Shaping a nanobody against a MazF family regulator

A phenylalanine in a loop near the N-terminus is the most distinctive residue of this site on the target, a MazF family transcriptional regulator. Nearby strands and loops mix alanine, proline and valine with polar residues such as asparagine and histidine.

Target sequence: MGKARLTDFTGAEIRPGVVIAYPTRQGNVVRNSEAVVLETLSDRSTGRVVPMLKVKPTGRDSGFISRKTLAVQSVAAKHVVVIADTNQGESK

Starting nanobody: QLQLVESGGGLVQAGGSLRLSCTASGSVSAMGWFRQGPGKEREFVAVIFIEVGAAYYVDSVKGRFTISRDNAKNTLYLQMNSLKSEDTAVYYCAAVPEEDFYKKYWGKGTRVTVSS

Predicted structure:
């Protein structure tokens, strides 16, 4: 199971070091939380490849900063959007 | 397989509003909008993820554009307010089938021209 190139809805590559937004649920409220991708994973436990991401939350979350969810989390790649790419400023 | 039909483009003066529509022929897990301005690469505008109800916008349209959908009609909308000349572009609807999030389908596009 080698790593395939993984992209978000926008066509941006999802790879370690990019900043993503992903939905989190706090009761009845869905919020967009910010995190840095640490690694991409493939979950094959269901018999098909499910792309997953291990991410480190930055602590930013729809304008609220009181959250205590800075621990590393695993999230499904299908629900994320890349919002920053630290390599975007490199020469084209 | 998946067909996307867009409408709602046109000519509008700066400060004005338009609403774009896109109807999908089948089940989708995500729908969204891209745009391509003159001499520019296609860029992401907004997406809604159907199951979770989360919406995402590029920074340049936040607070001005609202993405929404009508579940009964399988139709995506983009309400564009406070339009600027920089919003001039061909707007493309895009969608991901429910079973295959790697495969994105595209509409033919609808032109939006914002005159100053």
């Amino acid at each position: 199971m080698g790593k395939a190139r993984l992209t978000d809805f926008t066509g941006a590559e999802i790879r370690p070091g990019v900043v993503i937004a992903y939905p989190t649920r706090q009761g009845n409220v869905v919020r967009n939380s910010e995190a840095v991708v640490l690694e991409t994973l493939s979950d094959r436990s269901t018999g098909r490849v499910v792309p997953m991401l291990k991410v480190k939350p930055t602590g930013r979350d729809s304008g609220f900063i009181s959250r205590k969810t800075l621990a590393v989390q695993s999230v499904a790649a299908k629900h994320v959007v890349v919002i920053a790419d630290t390599n975007q400023g490199e020469s084209k | 397989q998946l067909q996307l039909v867009e409408s709602g483009g046109g000519l509008v003066q700066a400060g004005g509003s338009l609403r774009l529509s896109c109807t999908a022929s089948g089940s989708v897990s995500a729908m969204g909008w891209f745009r391509q301005g003159p001499g520019k690469e296609r860029e992401f505008v907004a997406v809604i993820f159907i199951e979770v109800g989360a919406a995402y916008y590029v920074d340049s349209v936040k607070g001005r554009f609202t993405i929404s959908r009508d579940n009964a009609k399988n139709t995506l909308y983009l309400q564009m307010n406070s339009l600027k000349s920089e919003d001039t572009a061909v707007y493309y609807c895009a969608a991901v089938p429910e079973e295959d999030f790697y495969k994105k389908y595209w509409g033919k596009g609808t032109r939006v021209t914002v005159s100053s």

No experiment stands behind the structures or binding outcomes described here; all are computed predictions. Numbering runs sequentially along each chain, without an antibody scheme.

In the starting model, binder residues Ala30, Phe34, Phe44, Val47, Val96 and Lys104 surround target Phe9. The binder's CDR2 region lies against target Ala21, Pro23, Asn32, His79 and Val81, while CDR3 reaches target Leu6, Pro51 and Lys78. Each mutant is made from the best design so far, initially the starting nanobody, and compared with it.

Taken together, A30F and A94F are predicted to disfavor binding strongly. Binder Ala30, at the end of CDR1, rests against target Phe9, and Ala94, at the base of CDR3, grazes the same ring. With both enlarged, the nanobody cannot be placed reliably. The new rings may fill the space Phe9 needs, though this mutant cannot apportion the blame.

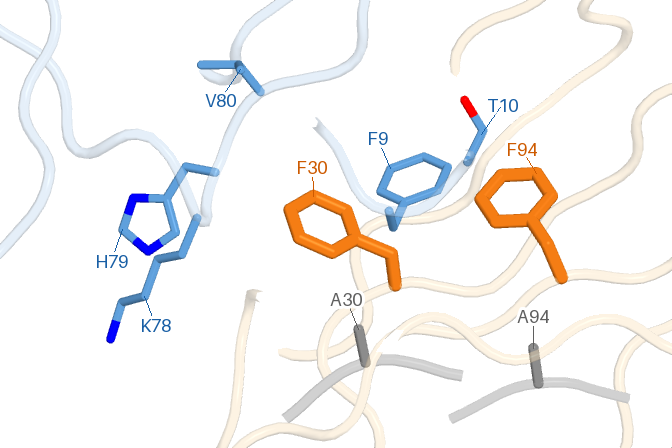
A30F and A94F near target Phe9, Thr10 and His79, with old side chains gray, new ones orange and target residues blue. Only one of the repeated predictions is pictured each time, with dashes for its possible hydrogen bonds; some don't hold up in repeat predictions, and the text doesn't count them.

Introduced into the binder, F49V and E99R give a predicted affinity that is severely compromised. Binder Phe49 in CDR2 originally lies against target His79 and Val81, whereas Glu99 in CDR3 has no lasting contact. The mutant has no dependable binding geometry. Losing the aromatic surface is a plausible cause, but the charge reversal may also contribute.

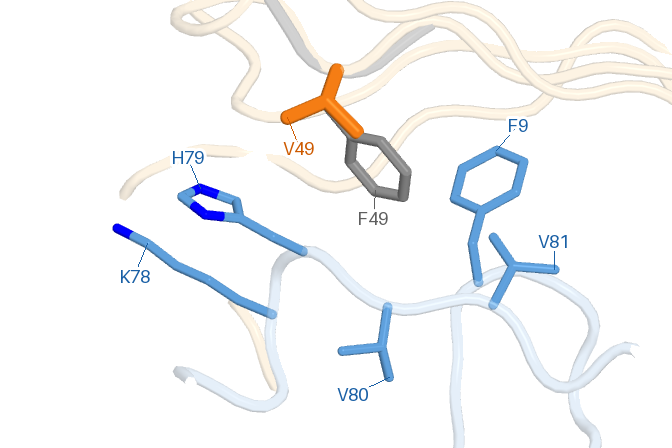
F49V laid onto the earlier design's pose, beside target Phe9, His79 and Val81.

Modelling of Y56V with K104N places the pair far below the best design so far. Binder Tyr56, just after CDR2, covers target Ala21, Asn32 and Val81. Lys104 in CDR3 lies along target Phe9 and hydrogen-bonds to its backbone. No convincing complex emerges for the mutant, perhaps because the shorter side chains cannot reach these partners.

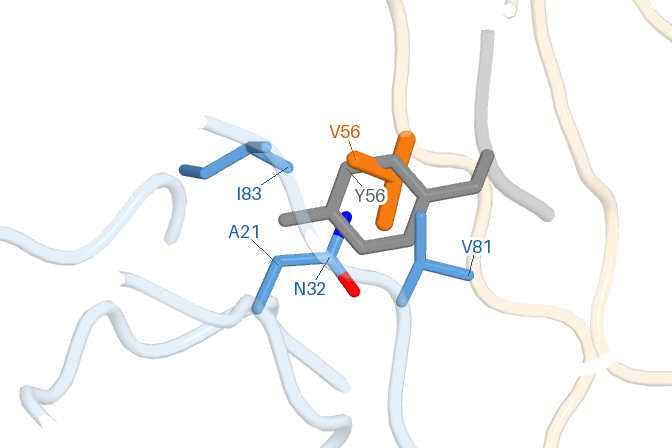
Y56V with target Ala21, Asn32, Val81 and Ile83.

For G32N, the prediction is highly unfavorable. Binder Gly32, on the framework strand after CDR1, only brushes target Phe9, and with asparagine there the binding mode becomes uncertain. Glycine probably serves by leaving room for the ring, so a faint contact need not mean there is a gap to fill.

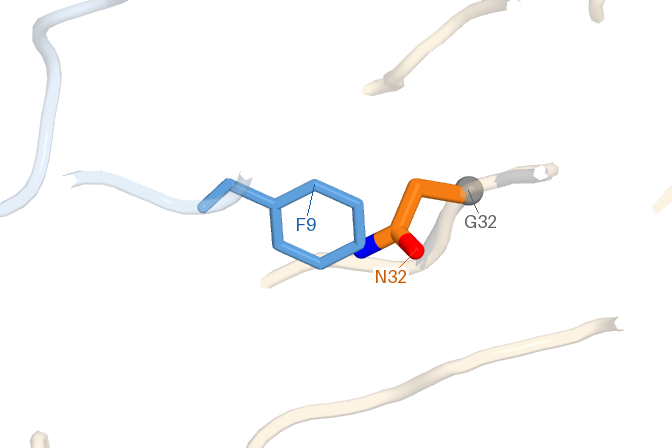
G32N laid onto the earlier design's pose, beside target Phe9.

Taken on its own, A30F is expected to weaken binding greatly. The alanine's contact with target Phe9 gives way to a complex that cannot be modelled with confidence. This mutation is therefore damaging even without A94F, which suggests that the pocket wall accepts a methyl group but has no room for a ring.

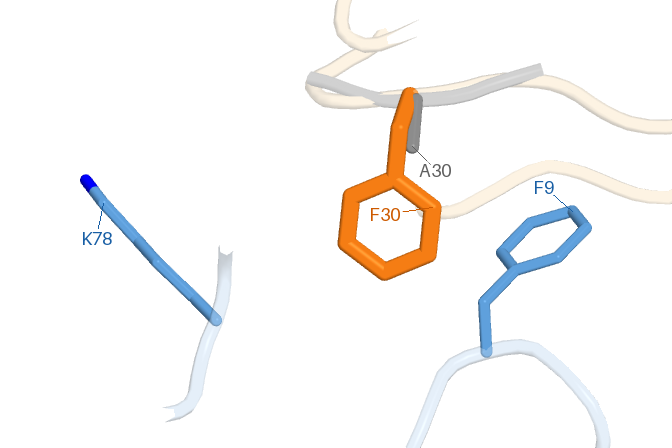
A30F laid onto the earlier design's pose, beside target Phe9 and Lys78.

Introducing F49G sharply lowers the predicted affinity. The ring that met target His79 and Val81 is gone, and no reliable arrangement replaces the old one. Glycine both removes packing surface and loosens the backbone, and either could matter here.

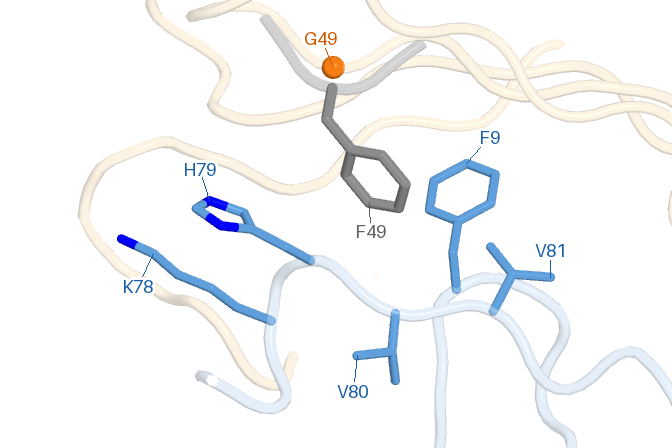
F49G laid onto the earlier design's pose, beside target His79, Val80 and Val81.

Y56L ranks below the best design so far in predicted binding. Leucine is hydrophobic, but lacks the flat ring and hydroxyl of the tyrosine that spans target Ala21, Asn32 and Val81. The mutant's placement is uncertain, so the need for a broad aromatic face remains an inference.

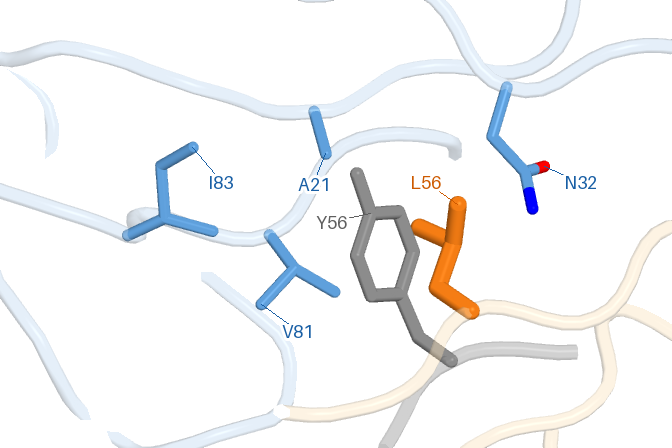
Y56L with target Ala21, Asn32, Val81 and Ile83.

For F101Y, the calculation shows little effect. Binder Phe101 in CDR3 touches target Leu6, Pro51 and Lys78, while tyrosine keeps only the Lys78 contact. The contacts that disappear seem to contribute little, and the mutation is not kept.

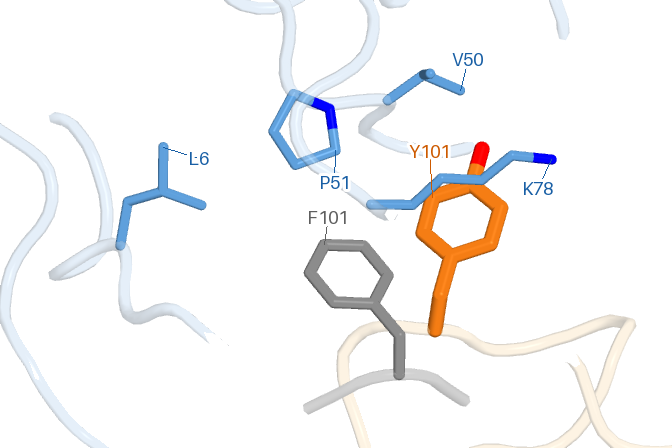
F101Y with target Leu6, Val50, Pro51 and Lys78.

By itself, F101S appears binding-neutral in the model. Serine gives up the ring's contacts with target Leu6, Pro51 and Lys78 and forms no stable ones of its own. A large residue can thus sit at an interface without carrying it. The starting nanobody remains the best design so far.

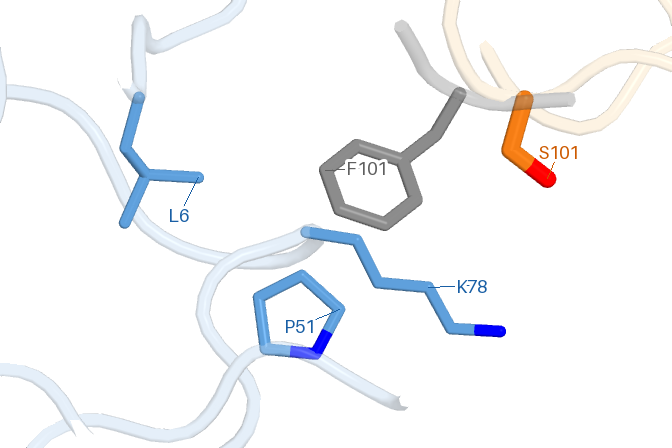
F101S with target Leu6, Pro51 and Lys78.

Introduced together, Y56K and F101W compromise the predicted affinity. Neither the tyrosine's contacts around target Val81 nor the phenylalanine's around target Pro51 have a trustworthy counterpart in the mutant. Given the tolerance of binder position 101, the likelier cause is a charged lysine on a largely nonpolar patch, although tryptophan is not tested alone.

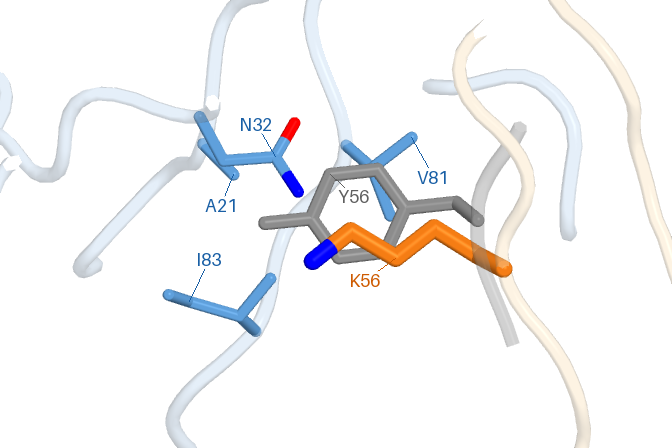
Y56K with target Ala21, Asn32, Val81 and Ile83.

Modelling of A55I with Y102E places the pair above the best design so far. At the end of CDR2, binder Ile55 keeps alanine's backbone hydrogen bond to target Asn32. In CDR3, Glu102 only skims target Pro51, where tyrosine rested, and binder Phe49 gains contact with target Phe9. Branched isoleucine may steady an extended backbone, and glutamate may suit a site bearing basic residues, but neither effect is isolated. Both mutations are carried forward.

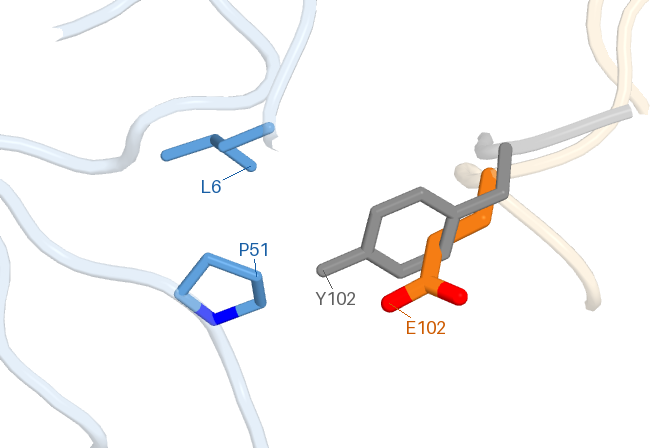
Y102E with target Leu6 and Pro51.

For K104F, the prediction is unfavorable. Phenylalanine still lies against target Phe9, but the hydrogen bond to that residue's backbone is lost. Lysine offers a hydrocarbon stem for packing and an amino group for bonding, and a ring apparently replaces only the first.

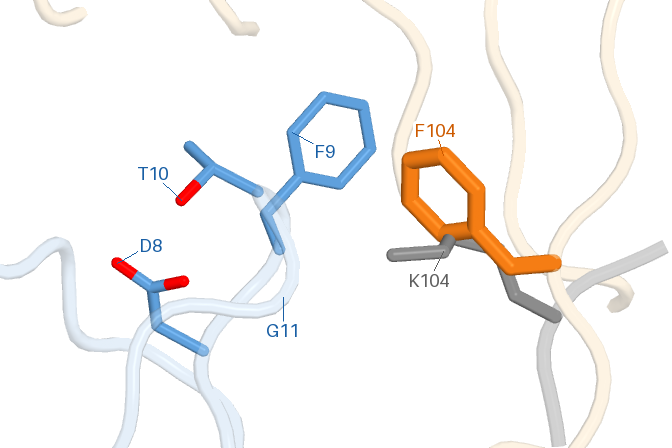
K104F with target Asp8, Phe9, Thr10 and Gly11.

Taken on its own, A54S is predicted to favor binding. Binder Ala54 in CDR2 sits against target Pro23, whereas serine lightly touches target Pro23, Val30 and Asn32. These faint contacts do not explain the gain. Ser54 joins Ile55 and Glu102 in the best design so far.

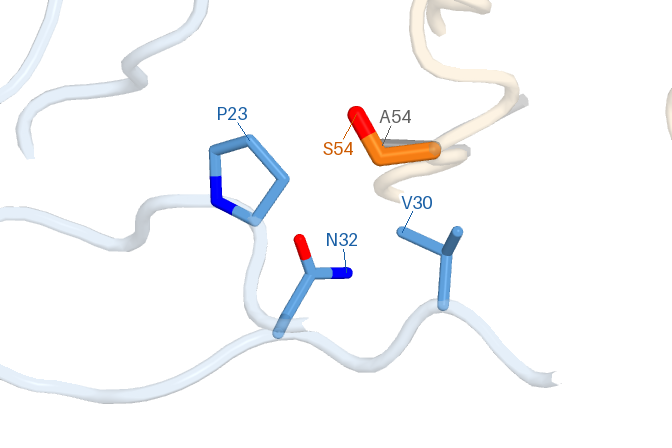
A54S with target Pro23, Val30 and Asn32.

Introduced into this binder, S54L gives a lower computed affinity. Leucine turns serine's light touches into packing against target Tyr22, Pro23 and Asn32, but neighboring binder Ile55 loses its backbone hydrogen bond to Asn32. The branched side chain may push the backbone out of position, costing more than the packing returns. Serine stays.

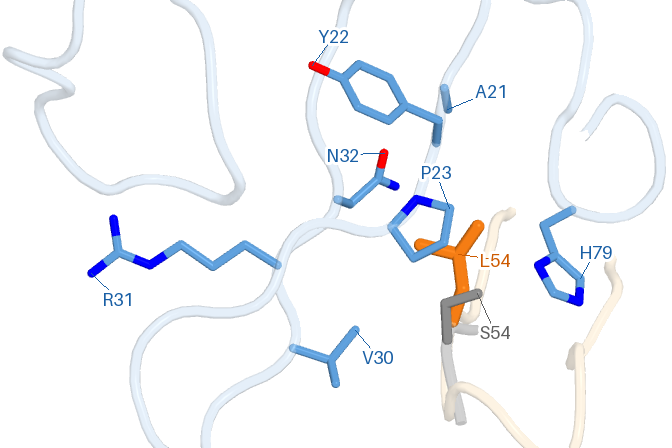
S54L with target Tyr22, Pro23 and Asn32.

F49W falls far below the best design so far in predicted binding. In that design, binder Phe49 contacts target Phe9, Lys78, His79 and Val81. Tryptophan hydrogen-bonds to the Lys78 backbone and meets His79, Val80 and Val81, but loses Phe9. The larger ring seems to fit poorly, and a new hydrogen bond does not rescue it.

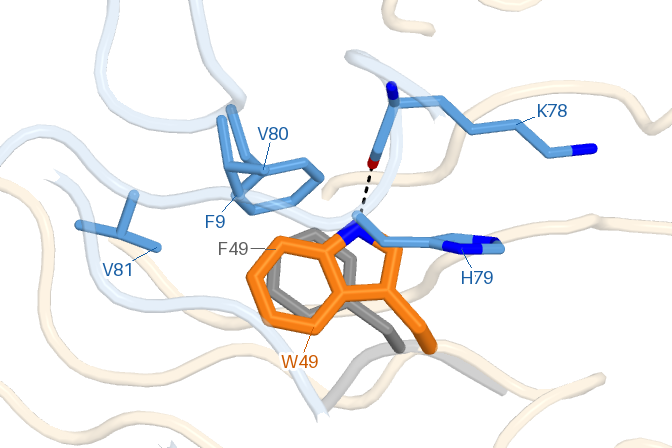
F49W with target Phe9, Lys78, His79, Val80 and Val81.

For F49L, the computed effect is unfavorable. Of the phenylalanine's target partners, leucine retains only His79. Binder Glu51 gains a hydrogen bond to target His79, and binder Tyr56 leaves target Ile83 while bonding to and packing against target Asn32. These adjustments apparently cannot replace the ring, which seems the best size and shape among those tried.

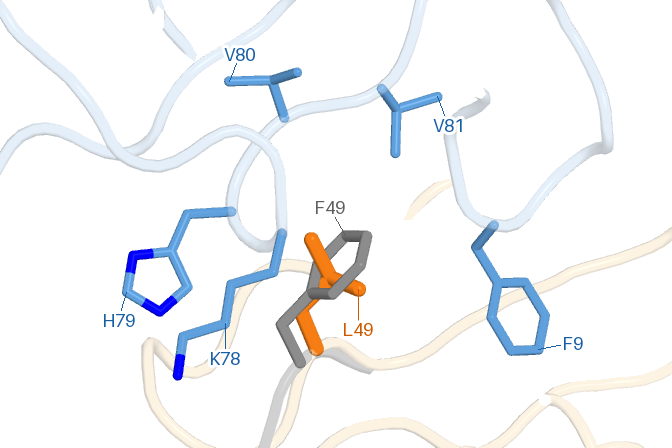
F49L with target Phe9, His79 and Val81.

Taken together, V47A and F101Y are predicted to disfavor binding strongly. Binder framework position 47 still touches target Phe9 as alanine. Position 101 keeps target Lys78 but loses Pro51, and binder Tyr56 gains contact with target Asn32. Since F101Y is neutral in the starting design, suspicion falls on V47A, which may loosen the pocket around Phe9.

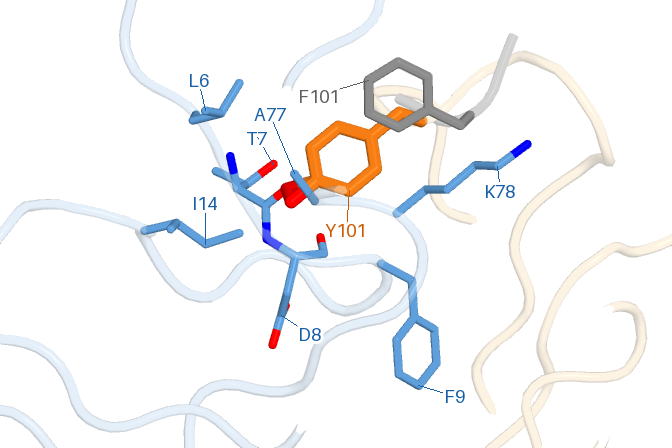
F101Y with target Leu6, Phe9 and Lys78.

Introduced into the binder, S54M improves the predicted affinity. Where serine makes only glancing contacts, methionine lies across target Ala21, Tyr22, Pro23 and Asn32, and binder Phe49 gains target Val80. The backbone hydrogen bond from binder Ile55 survives, as it does not with leucine. A flexible, unbranched chain can probably follow this surface without displacing the backbone. The mutation is kept.

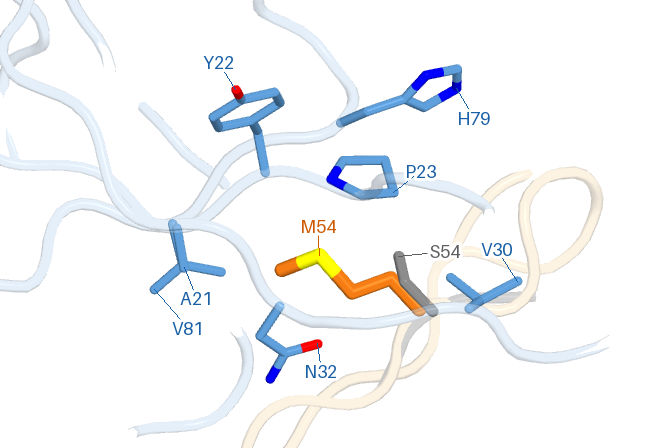
S54M with target Ala21, Tyr22, Pro23 and Asn32.

The best design overall carries A54M, A55I and Y102E relative to the start. It ranks far above the starting nanobody in predicted binding, and its interface is modelled with moderate confidence.

Final nanobody: QLQLVESGGGLVQAGGSLRLSCTASGSVSAMGWFRQGPGKEREFVAVIFIEVGMIYYVDSVKGRFTISRDNAKNTLYLQMNSLKSEDTAVYYCAAVPEEDFEKKYWGKGTRVTVSS

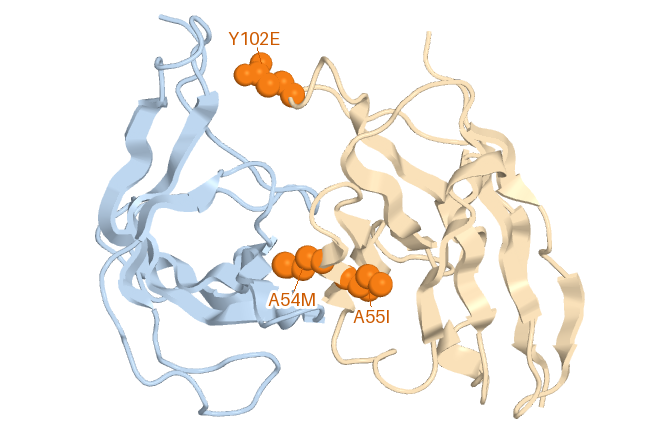
The whole final complex, with the target pale blue, the binder pale orange and side chains that differ from the start as orange spheres.

The predictions favor a binder that encloses target Phe9 in a close-fitting hydrophobic pocket. That means small residues at binder positions 30 and 32, probably valine at 47, and lysine at 104 to bond to the target backbone. Binder Phe34, Phe44 and Val96 complete the pocket, though they are not varied here.

Beside the pocket, the models prefer phenylalanine at binder position 49, bridging target Phe9 and the stretch from His79 to Val81, and tyrosine at 56, covering target Ala21, Val81 and Ile83. They favor methionine at binder position 54, with the backbone hydrogen bond from position 55 to target Asn32 intact. Binder Ile55 and Glu102 are supported only as a pair, while position 101 tolerates tyrosine or serine. The changes to avoid are crowding the pocket, resizing the ring at 49, removing the ring at 56, and adding bulk at the expense of either backbone hydrogen bond.